# Fitting a nanobody to the HscB homolog of Bordetella parapertussis

A protein surface that mixes aromatic rings with charged groups poses two problems at once. A binder must cover the nonpolar patches, and it must also compensate any polar group from which it displaces water. The largely helical site studied here, on the co-chaperone protein HscB homolog from Bordetella parapertussis, was such a surface, with a tryptophan and a tyrosine among basic and acidic side chains.

Target sequence: MAADDHFSLFGLPARFALDPVQLEQAWRAVAARVHPDRYATASAAERRVAMQWAARANEAYRQLRDPMLRARYLCEQAGVDLQTESNTAMDPAFLMQQMEWREMLDDARRDPAAFAALRAELEQARLRMQQTLSELIDERGDYQQAGTKVREWMFVEKLAQELSAAQPMQ

Starting nanobody (VHH) sequence: EVQLVESGGGLVQPGRSLTLSCAASGSIDAIDIFGWYRQAPGKQRELVAAIITSNNAAADSVKGRFTISRDNAKNSIYLQMNSLRPEDTALYYCARSLVPSQPDSYWGQGTQVTVSS

Structure prediction before any mutation:
């Protein structure tokens, strides 16, 4: 069936905008029905089906609960190859922003105010990226530009991880 | 309570196709599991195919030949049977919930499929 994807498993529309409470409730309802412990005395065929669906539901939930992974999934379902297109559509303004953030990260290792400033800027970037992805995917269907935005978001998350590992000096 | 009524069985030649239908009389939840079972004379009932939402699975003996589907707007579950073989001859039952249900409590008399020259 052509409609067999992560969203259809949970009875949800294939959109970037998603209520996380609704997603979690749908996942719990599916998980309760397919949990292997309920099939301990079932036939081997029934247990195999339940195990397959339990694994499928958990993978689908993992990919949909994270907004960046969800956007990536939607782009890939639309045929966008994020590996091949990483450098051909990079926004020059974002490239400049990357360099500025790298300089701020160097400062953040030694200065608590710089640490807090970079943390706040990365949070703002996440919010803007989510708004932009909602528009690109849900309103315009522009998965090529959405793929570019996902790659930019991956950089933001990598930088946030590096910031989190840094400790300001006294 | 949900009642399930199977239909669409009959006598068919090997290699032909048949579609079984299962009409549910009550409200069904999109995440309810449905299954088709079959029982040949002298054999135990066996799972043939199962579905949750739009996600389906088939037993190895019918994989690639039989497909379960559902239409929630019509409260119906279907079994498309292609490339039928004499060993597919059985009484076919539609069931709600695979476990902990007991087969006799969740389906009627079934629909007979006979594959013969």
């Amino acid at each position: 069936m052509a409609a067999d994807d992560h969203f259809s498993l949970f009875g949800l529309p294939a959109r970037f905008a998603l209520d996380p409470v609704q997603l979690e409730q749908a996942w719990r309802a599916v998980a309760a029905r397919v949990h292997p412990d309920r099939y301990a005395t079932a036939s081997a065929a029934e247990r195999r089906v339940a195990m397959q669906w339990a694994a499928r539901a958990n993978e689908a939930y993992r990919q949909l609960r994270d907004p960046m992974l969800r956007a990536r999934y939607l782009c890939e379902q639309a045929g966008v190859d994020l590996q091949t297109e990483s450098n051909t559509a990079m926004d020059p303004a974002f490239l400049m922003q990357q360099m500025e953030w790298r300089e701020m990260l160097d400062d953040a290792r030694r200065d608590p105010a710089a640490f807090a400033a970079l943390r706040a800027e990365l949070e703002q970037a996440r919010l803007r990226m989510q708004q932009t992805l909602s528009e690109l995917i849900d309103e315009r269907g522009d998965y090529q530009q959405a793929g570019t935005k996902v790659r930019e978001w991956m950089f933001v998350e990598k930088l946030a991880q590096e910031l989190s590992a840094a400790q300001p000096m006294q | 309570e949900v009642q399930l009524v199977e239909s669409g069985g009959g006598l068919v030649q090997p290699g032909r196709s048949l579609t079984l239908s299962c009409a549910a009389s009550g409200s069904i939840d999109a995440i309810d599991i449905f299954g088709w079972y079959r029982q040949a004379p002298g054999k135990q009932r066996e799972l043939v195919a199962a579905i949750i939402t739009s996600n389906n699975a088939a037993a190895d003996s019918v994989k690639g030949r039989f497909t379960i589907s559902r239409d929630n707007a019509k409260n119906s579950i279907y079994l498309q049977m292609n490339s039928l073989r004499p060993e597919d001859t059985a009484l076919y039952y539609c069931a709600r919930s695979l476990v902990p249900s007991q087969p006799d409590s969740y389906w009627g008399q079934g629909t007979q499929v006979t594959v013969s020259s």

All structures and binding effects were computed from modelled interfaces, and none was measured. Residues are numbered sequentially along each chain, without an antibody numbering scheme.

In the starting model, the binder's CDR1 loop gathered around target R33, CDR2 lay against target W53 and residues near the N-terminus, and CDR3 met target Y39. Framework residue Y37 formed a hydrogen bond to target E46. Each round edited the best design so far, called the parent, and was judged against it.

## Round 1: N55T and V99G

N55T in CDR2 and V99G in CDR3 left the binder about as potent as the parent in predicted binding. N55 had hydrogen-bonded to target D4 and W53, and V99 had rested on target Y39. The variant adopted a different pose, with T55 against target P92 and G99 grazing target F155 and K158, so it revealed little about either edit at the original site. Neither was kept.

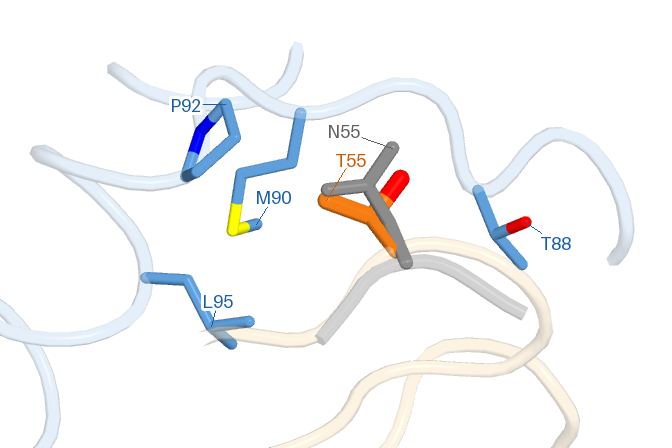
N55T near target T88, M90, P92 and L95, with the old binder laid onto the new pose, the old side chain gray, the new one orange and target residues blue. Only one of the repeated predictions is pictured each time, with dashes for its possible hydrogen bonds; the discussion ignores those that don't recur across predictions.

## Round 2: I52W, A57I and L98S

The edits were I52W and A57I in CDR2 and L98S in CDR3, and the predicted hold on the target was far looser. The original residues had lain against target W53, V49 and Y39, respectively, but the variant could not be placed reliably. Crowding in CDR2 or loss of nonpolar surface in CDR3 might have been responsible. The parent was retained.

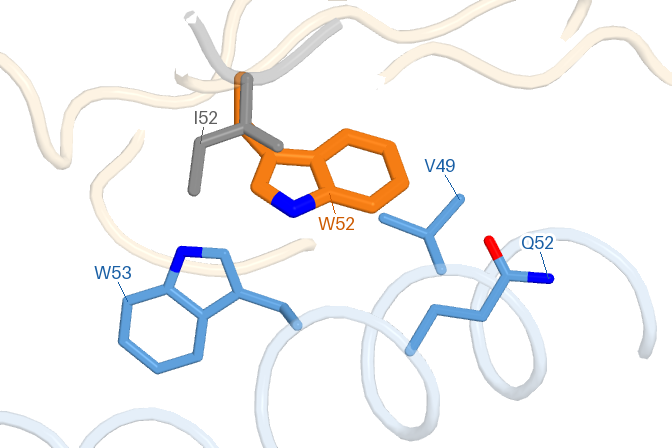
I52W near target V49, Q52 and W53, with the old binder laid onto the new pose.

## Round 3: N55T and A57D

Consider N55T with A57D, both in CDR2. The pair was predicted to help binding. T55 kept the hydrogen bond to target D4 and leaned against target W53, to which N55 had hydrogen-bonded. D57 touched target V49, as alanine had. Threonine's methyl group may have suited the indole ring, although this round could not separate the edits. Both were carried forward.

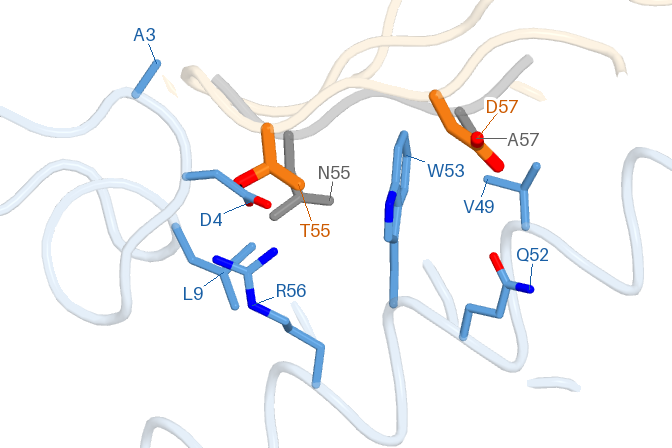
N55T and A57D near target D4, V49 and W53.

## Round 4: I52M and P100Q

I52M in CDR2 and P100Q in CDR3 were predicted to make the binder less potent. M52 still met target W53 and also reached target V30, while Q100 lost proline's faint contact with target E46. Binder T53 and S54 gained hydrogen bonds to target D4, but T53 left target L9 and binder A50 left target W53. CDR2 may therefore have settled less favorably. The edits were discarded.

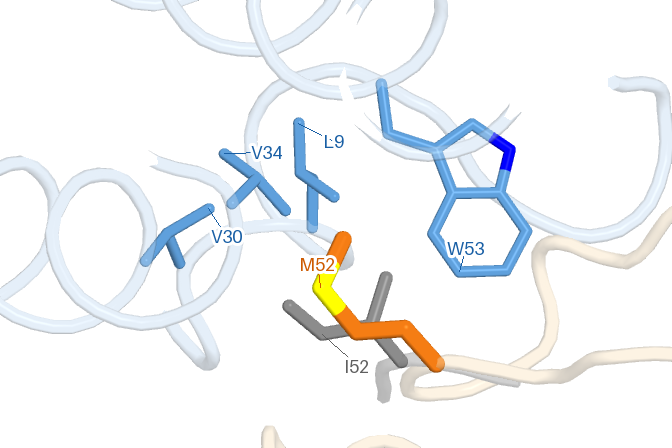
I52M among target L9, V30, V34 and W53.

## Round 5: A30S, T55N and S101D

With A30S in CDR1, T55N in CDR2 and S101D in CDR3, the computed hold became looser. S30 only brushed target G11, and position 101 had no stable contact before or after. N55 hydrogen-bonded to target W53 but lacked threonine's packing there and its bond to target D4. Among other shifts, binder R96 approached the likewise positive target R33. Either change could have contributed, and the parent stood.

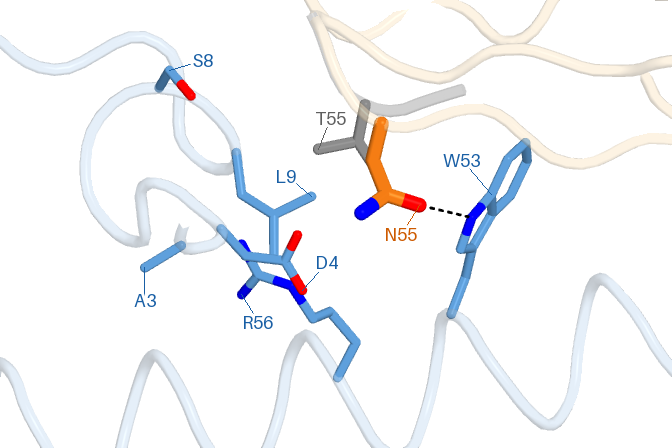
T55N near target D4, S8, L9 and W53.

## Round 6: Q102S

Next came Q102S in CDR3, which helped predicted binding. Both glutamine and serine only grazed target R38, but nearby binder D104 gained a salt bridge to that arginine. The benefit was plausibly indirect, with the smaller side chain letting the opposite charges approach. S102 joined the parent.

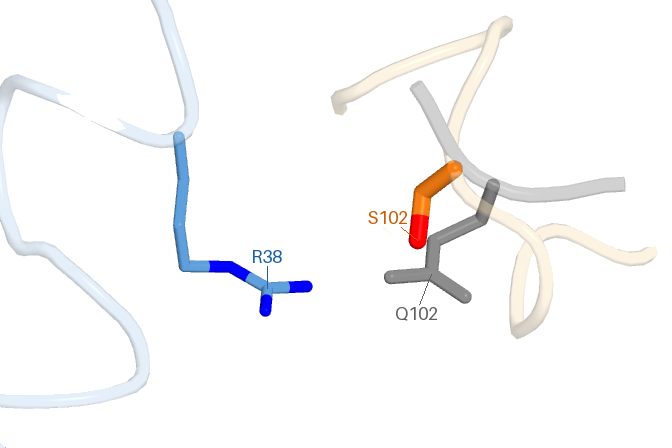
Q102S beside target R38.

## Round 7: F34M

F34M in CDR1 was predicted to render the binder less potent. Neither side chain made lasting contact with the target. Binder I31 gained contacts with target V30 and R33, but T53 lost its hydrogen bond to the backbone of target L9, and L98 moved off target E46. Altered packing inside the nanobody may have shifted the loops. F34 was retained.

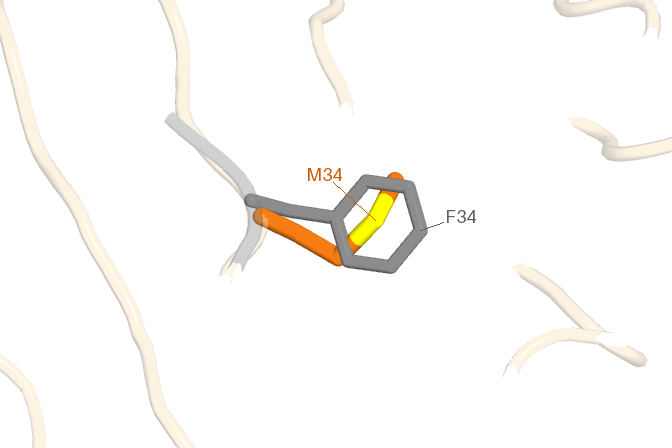
F34M, with no target residue close enough to be drawn.

## Round 8: S54Q

The edit was S54Q in CDR2, and the modelled hold was neither tighter nor looser. Serine's hydrogen bond to target S8 gave way to glancing contacts with target A3 and S8. Binder T55 gained a bond to the backbone of target A3, perhaps offsetting losses that included the salt bridge from D104 to target R38. The edit was not adopted.

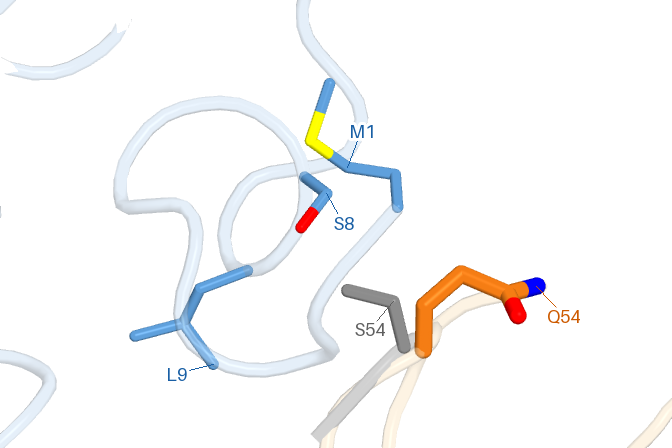
S54Q near target M1, S8 and L9.

## Round 9: N56T, S97D and P100S

Take N56T in CDR2 together with S97D and P100S in CDR3. The set was predicted to help binding. Position 56 stayed at the fringe of target W53. D97 formed a salt bridge with target R38, which serine had scarcely reached, and S100 replaced proline's light touch on target E46 with backbone and side-chain hydrogen bonds. Proline has neither the backbone NH nor the hydroxyl to donate such bonds.

These gains apparently outweighed the loss of binder D104's bridge to target R38 and V99's contact with target Y39, though no edit could be credited alone. All three were carried forward.

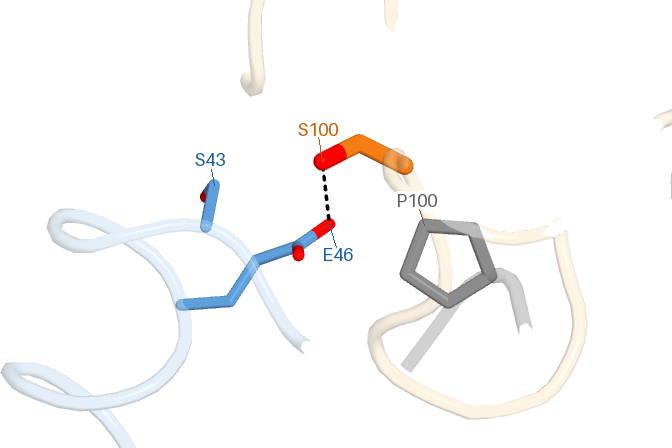
P100S near target S43 and E46, with the old binder laid onto the new pose.

## Round 10: L98K

L98K in CDR3 made the binder far less potent in the prediction. Leucine had nestled among target Y39, E46 and V49, whereas the lysine variant yielded no dependable pose. Although a glutamate lay nearby, the likely explanation was that this niche needed a nonpolar side chain and could not repay the cost of burying a charge. L98 stayed.

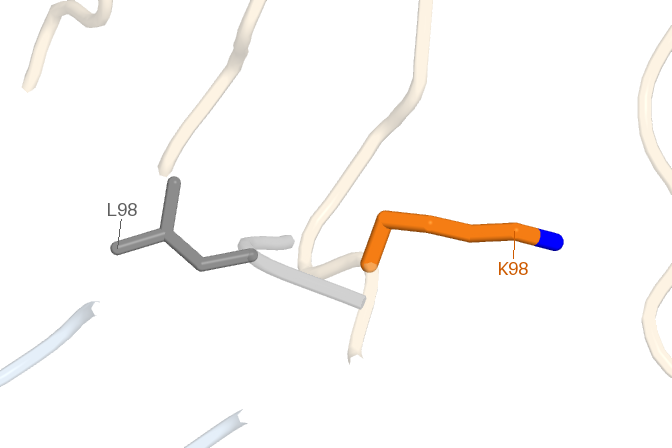
L98K with the old binder laid onto the new pose and no target residue close enough to be drawn.

## Round 11: D29S and S101G

After D29S in CDR1 and S101G in CDR3, the predicted hold was slightly tighter. Position 29 had no persistent partner in either form, and G101 gave up serine's marginal contact with target T41. The contacts did not explain this small gain. Both edits entered the parent.

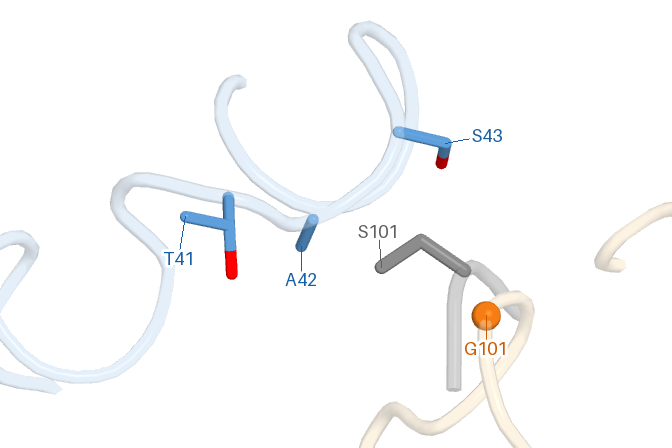
S101G near target T41, A42 and S43.

## Round 12: S54P, T55L and D97E

Consider S54P and T55L in CDR2 with D97E in CDR3. Together they hurt predicted binding. P54 and L55 traded hydrogen bonds to target S8 and D4 for packing, proline along the target's N-terminal stretch and leucine against target L9, W53 and R56. E97 kept the salt bridge to target R38 but lost aspartate's hydrogen bond and packing with target Y39. Binder T53 also left target L9. The new contacts apparently fell short of replacing the old, and the edits were dropped.

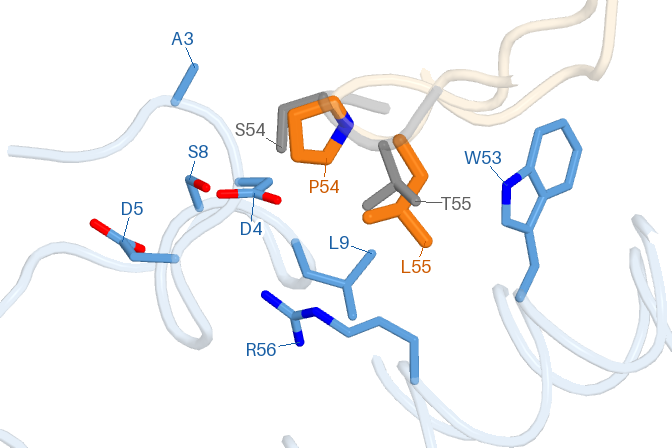
S54P and T55L near target D4, S8, L9, W53 and R56.

## Round 13: T55F

T55F in CDR2 was predicted to leave the binder about equally potent. Phenylalanine could not keep the hydrogen bond to target D4, but it lay against target L9 and R56 as well as W53, and binder S54 gained contacts with target A3 and S8. Broader packing seemed to balance the lost bond. The parent kept T55.

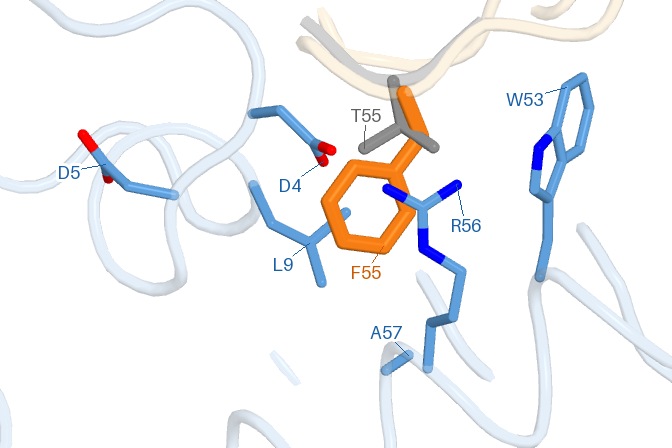
T55F near target D4, L9, W53 and R56.

## Round 14: A30S and F34M

The edits were A30S and F34M in CDR1, and the computed hold was essentially unchanged. Neither position engaged the target before or after, although binder S54 gained a hydrogen bond to the backbone of target A3. F34M alone had been unfavorable in round 7, so its cost may have been masked by A30S or by the edits adopted since. Neither was kept.

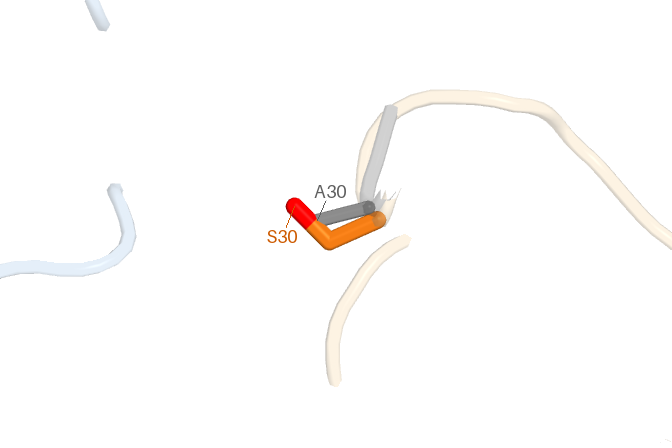
A30S, with no target residue close enough to be drawn.

## Round 15: S54Y

Next came S54Y in CDR2, which made little difference to predicted binding. Tyrosine exchanged serine's hydrogen bond to target S8 for packing against target A2 and S8, while binder T53 bonded to that serine's backbone. As in round 8, the bond made by S54 appeared replaceable. The parent was unchanged.

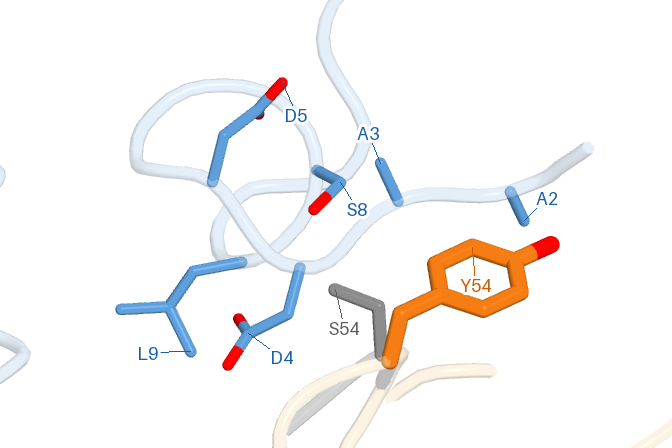
Y54 replacing serine near target A2, A3, D4 and S8.

## Round 16: I51G and D97R

I51G in CDR2 and D97R in CDR3 were predicted to render the binder far less potent. Position 51 only skimmed target W53 in either form. R97 lost aspartate's contacts with target Y39 and put a positive charge beside target R38, where there had been a salt bridge. Repulsion was a plausible cause, but glycine might also have destabilized CDR2, where T53 and D57 lost contacts. Both edits were discarded.

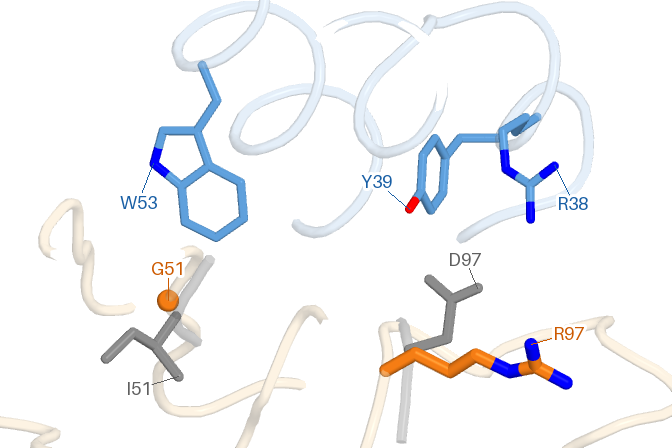
D97R and I51G with target R38, Y39 and W53.

## Round 17: D57M

With D57M in CDR2, the modelled hold was neither tighter nor looser. Methionine preserved the contacts with target V49 and W53 and added target Q52. However, binder T55 lost its hydrogen bond to target D4, and the backbones of V99 and S100 lost theirs to target E46. Gains and losses may have cancelled, and D57 remained.

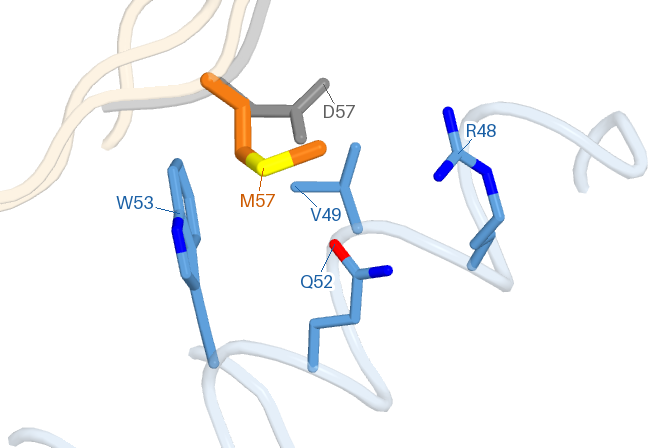
D57M near target R48, V49, Q52 and W53.

## Round 18: T55N

Take T55N in CDR2 on its own. It was predicted to hurt binding. Threonine had hydrogen-bonded to target D4 and rested against target W53. Asparagine instead touched target D4 and L9 and hydrogen-bonded to target W53 and R56, while neighboring binder residues gained further bonds. Because phenylalanine had matched threonine, nonpolar contact with target W53 seemed more valuable here than added hydrogen bonding. T55 was retained.

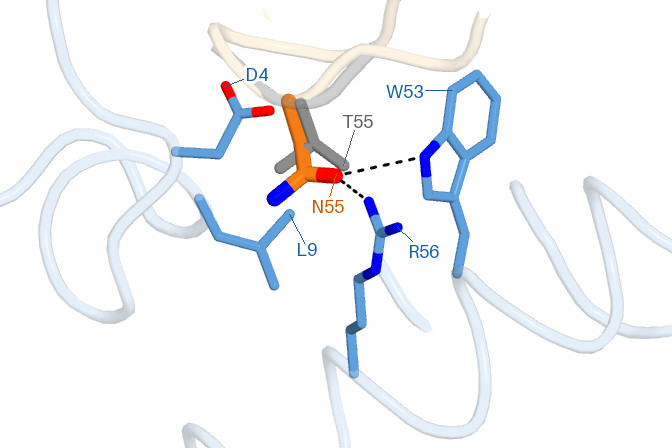
T55N among target D4, L9, W53 and R56.

## The resulting design

The best design arose in round 11 and carried D29S, N55T, N56T, A57D, S97D, P100S, S101G and Q102S. It was predicted to bind far better than the starting nanobody, and its interface was modelled with confidence.

Final sequence: EVQLVESGGGLVQPGRSLTLSCAASGSISAIDIFGWYRQAPGKQRELVAAIITSTTDAADSVKGRFTISRDNAKNSIYLQMNSLRPEDTALYYCARDLVSGSPDSYWGQGTQVTVSS

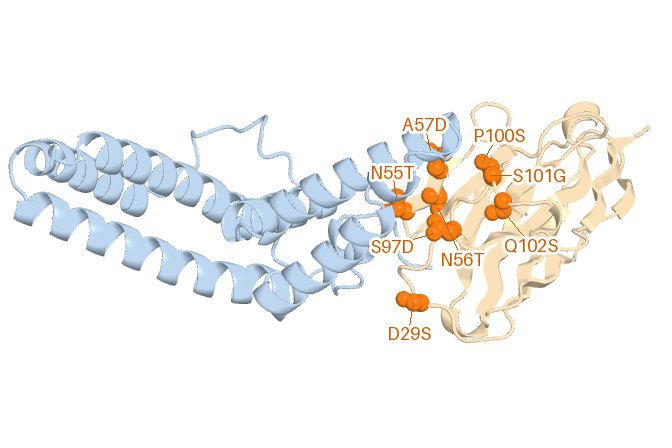
The whole final complex, with the target pale blue, the binder pale orange and side chains that differ from the start shown as orange spheres.

## What the predictions favored

Around target R33 and W53, the favored models combined nonpolar cover from binder I31, I33, A50 and I52 with a salt bridge from binder D32 to the arginine. Position 55 did best with a side chain able to lie against target W53, either threonine or phenylalanine. Binder T53 bonded to the backbone of target L9, a contact lost in several variants with weaker predicted binding. Positions 54 and 57 were more tolerant, the first accepting serine, glutamine or tyrosine and the second aspartate or methionine.

In CDR3, the predictions favored aspartate at 97 facing target R38 and Y39, and leucine at 98 among target Y39, E46 and V49. Target E46 was met by hydrogen-bond donors from binder S100, the V99 backbone and framework Y37. Small residues at 101 and 102 accompanied further gains, although the evidence for positions 97, 100 and 101 came only from combined edits.

The clearest choices to avoid were lysine at 98 and asparagine at 55. Combined edits also cast doubt on a positive charge at 97, glycine at 51 and replacement of I52, and methionine at 34 brought no predicted benefit. Overall, the predictions favored a binder that kept the target's aromatic residues covered while giving the surrounding charges complementary partners.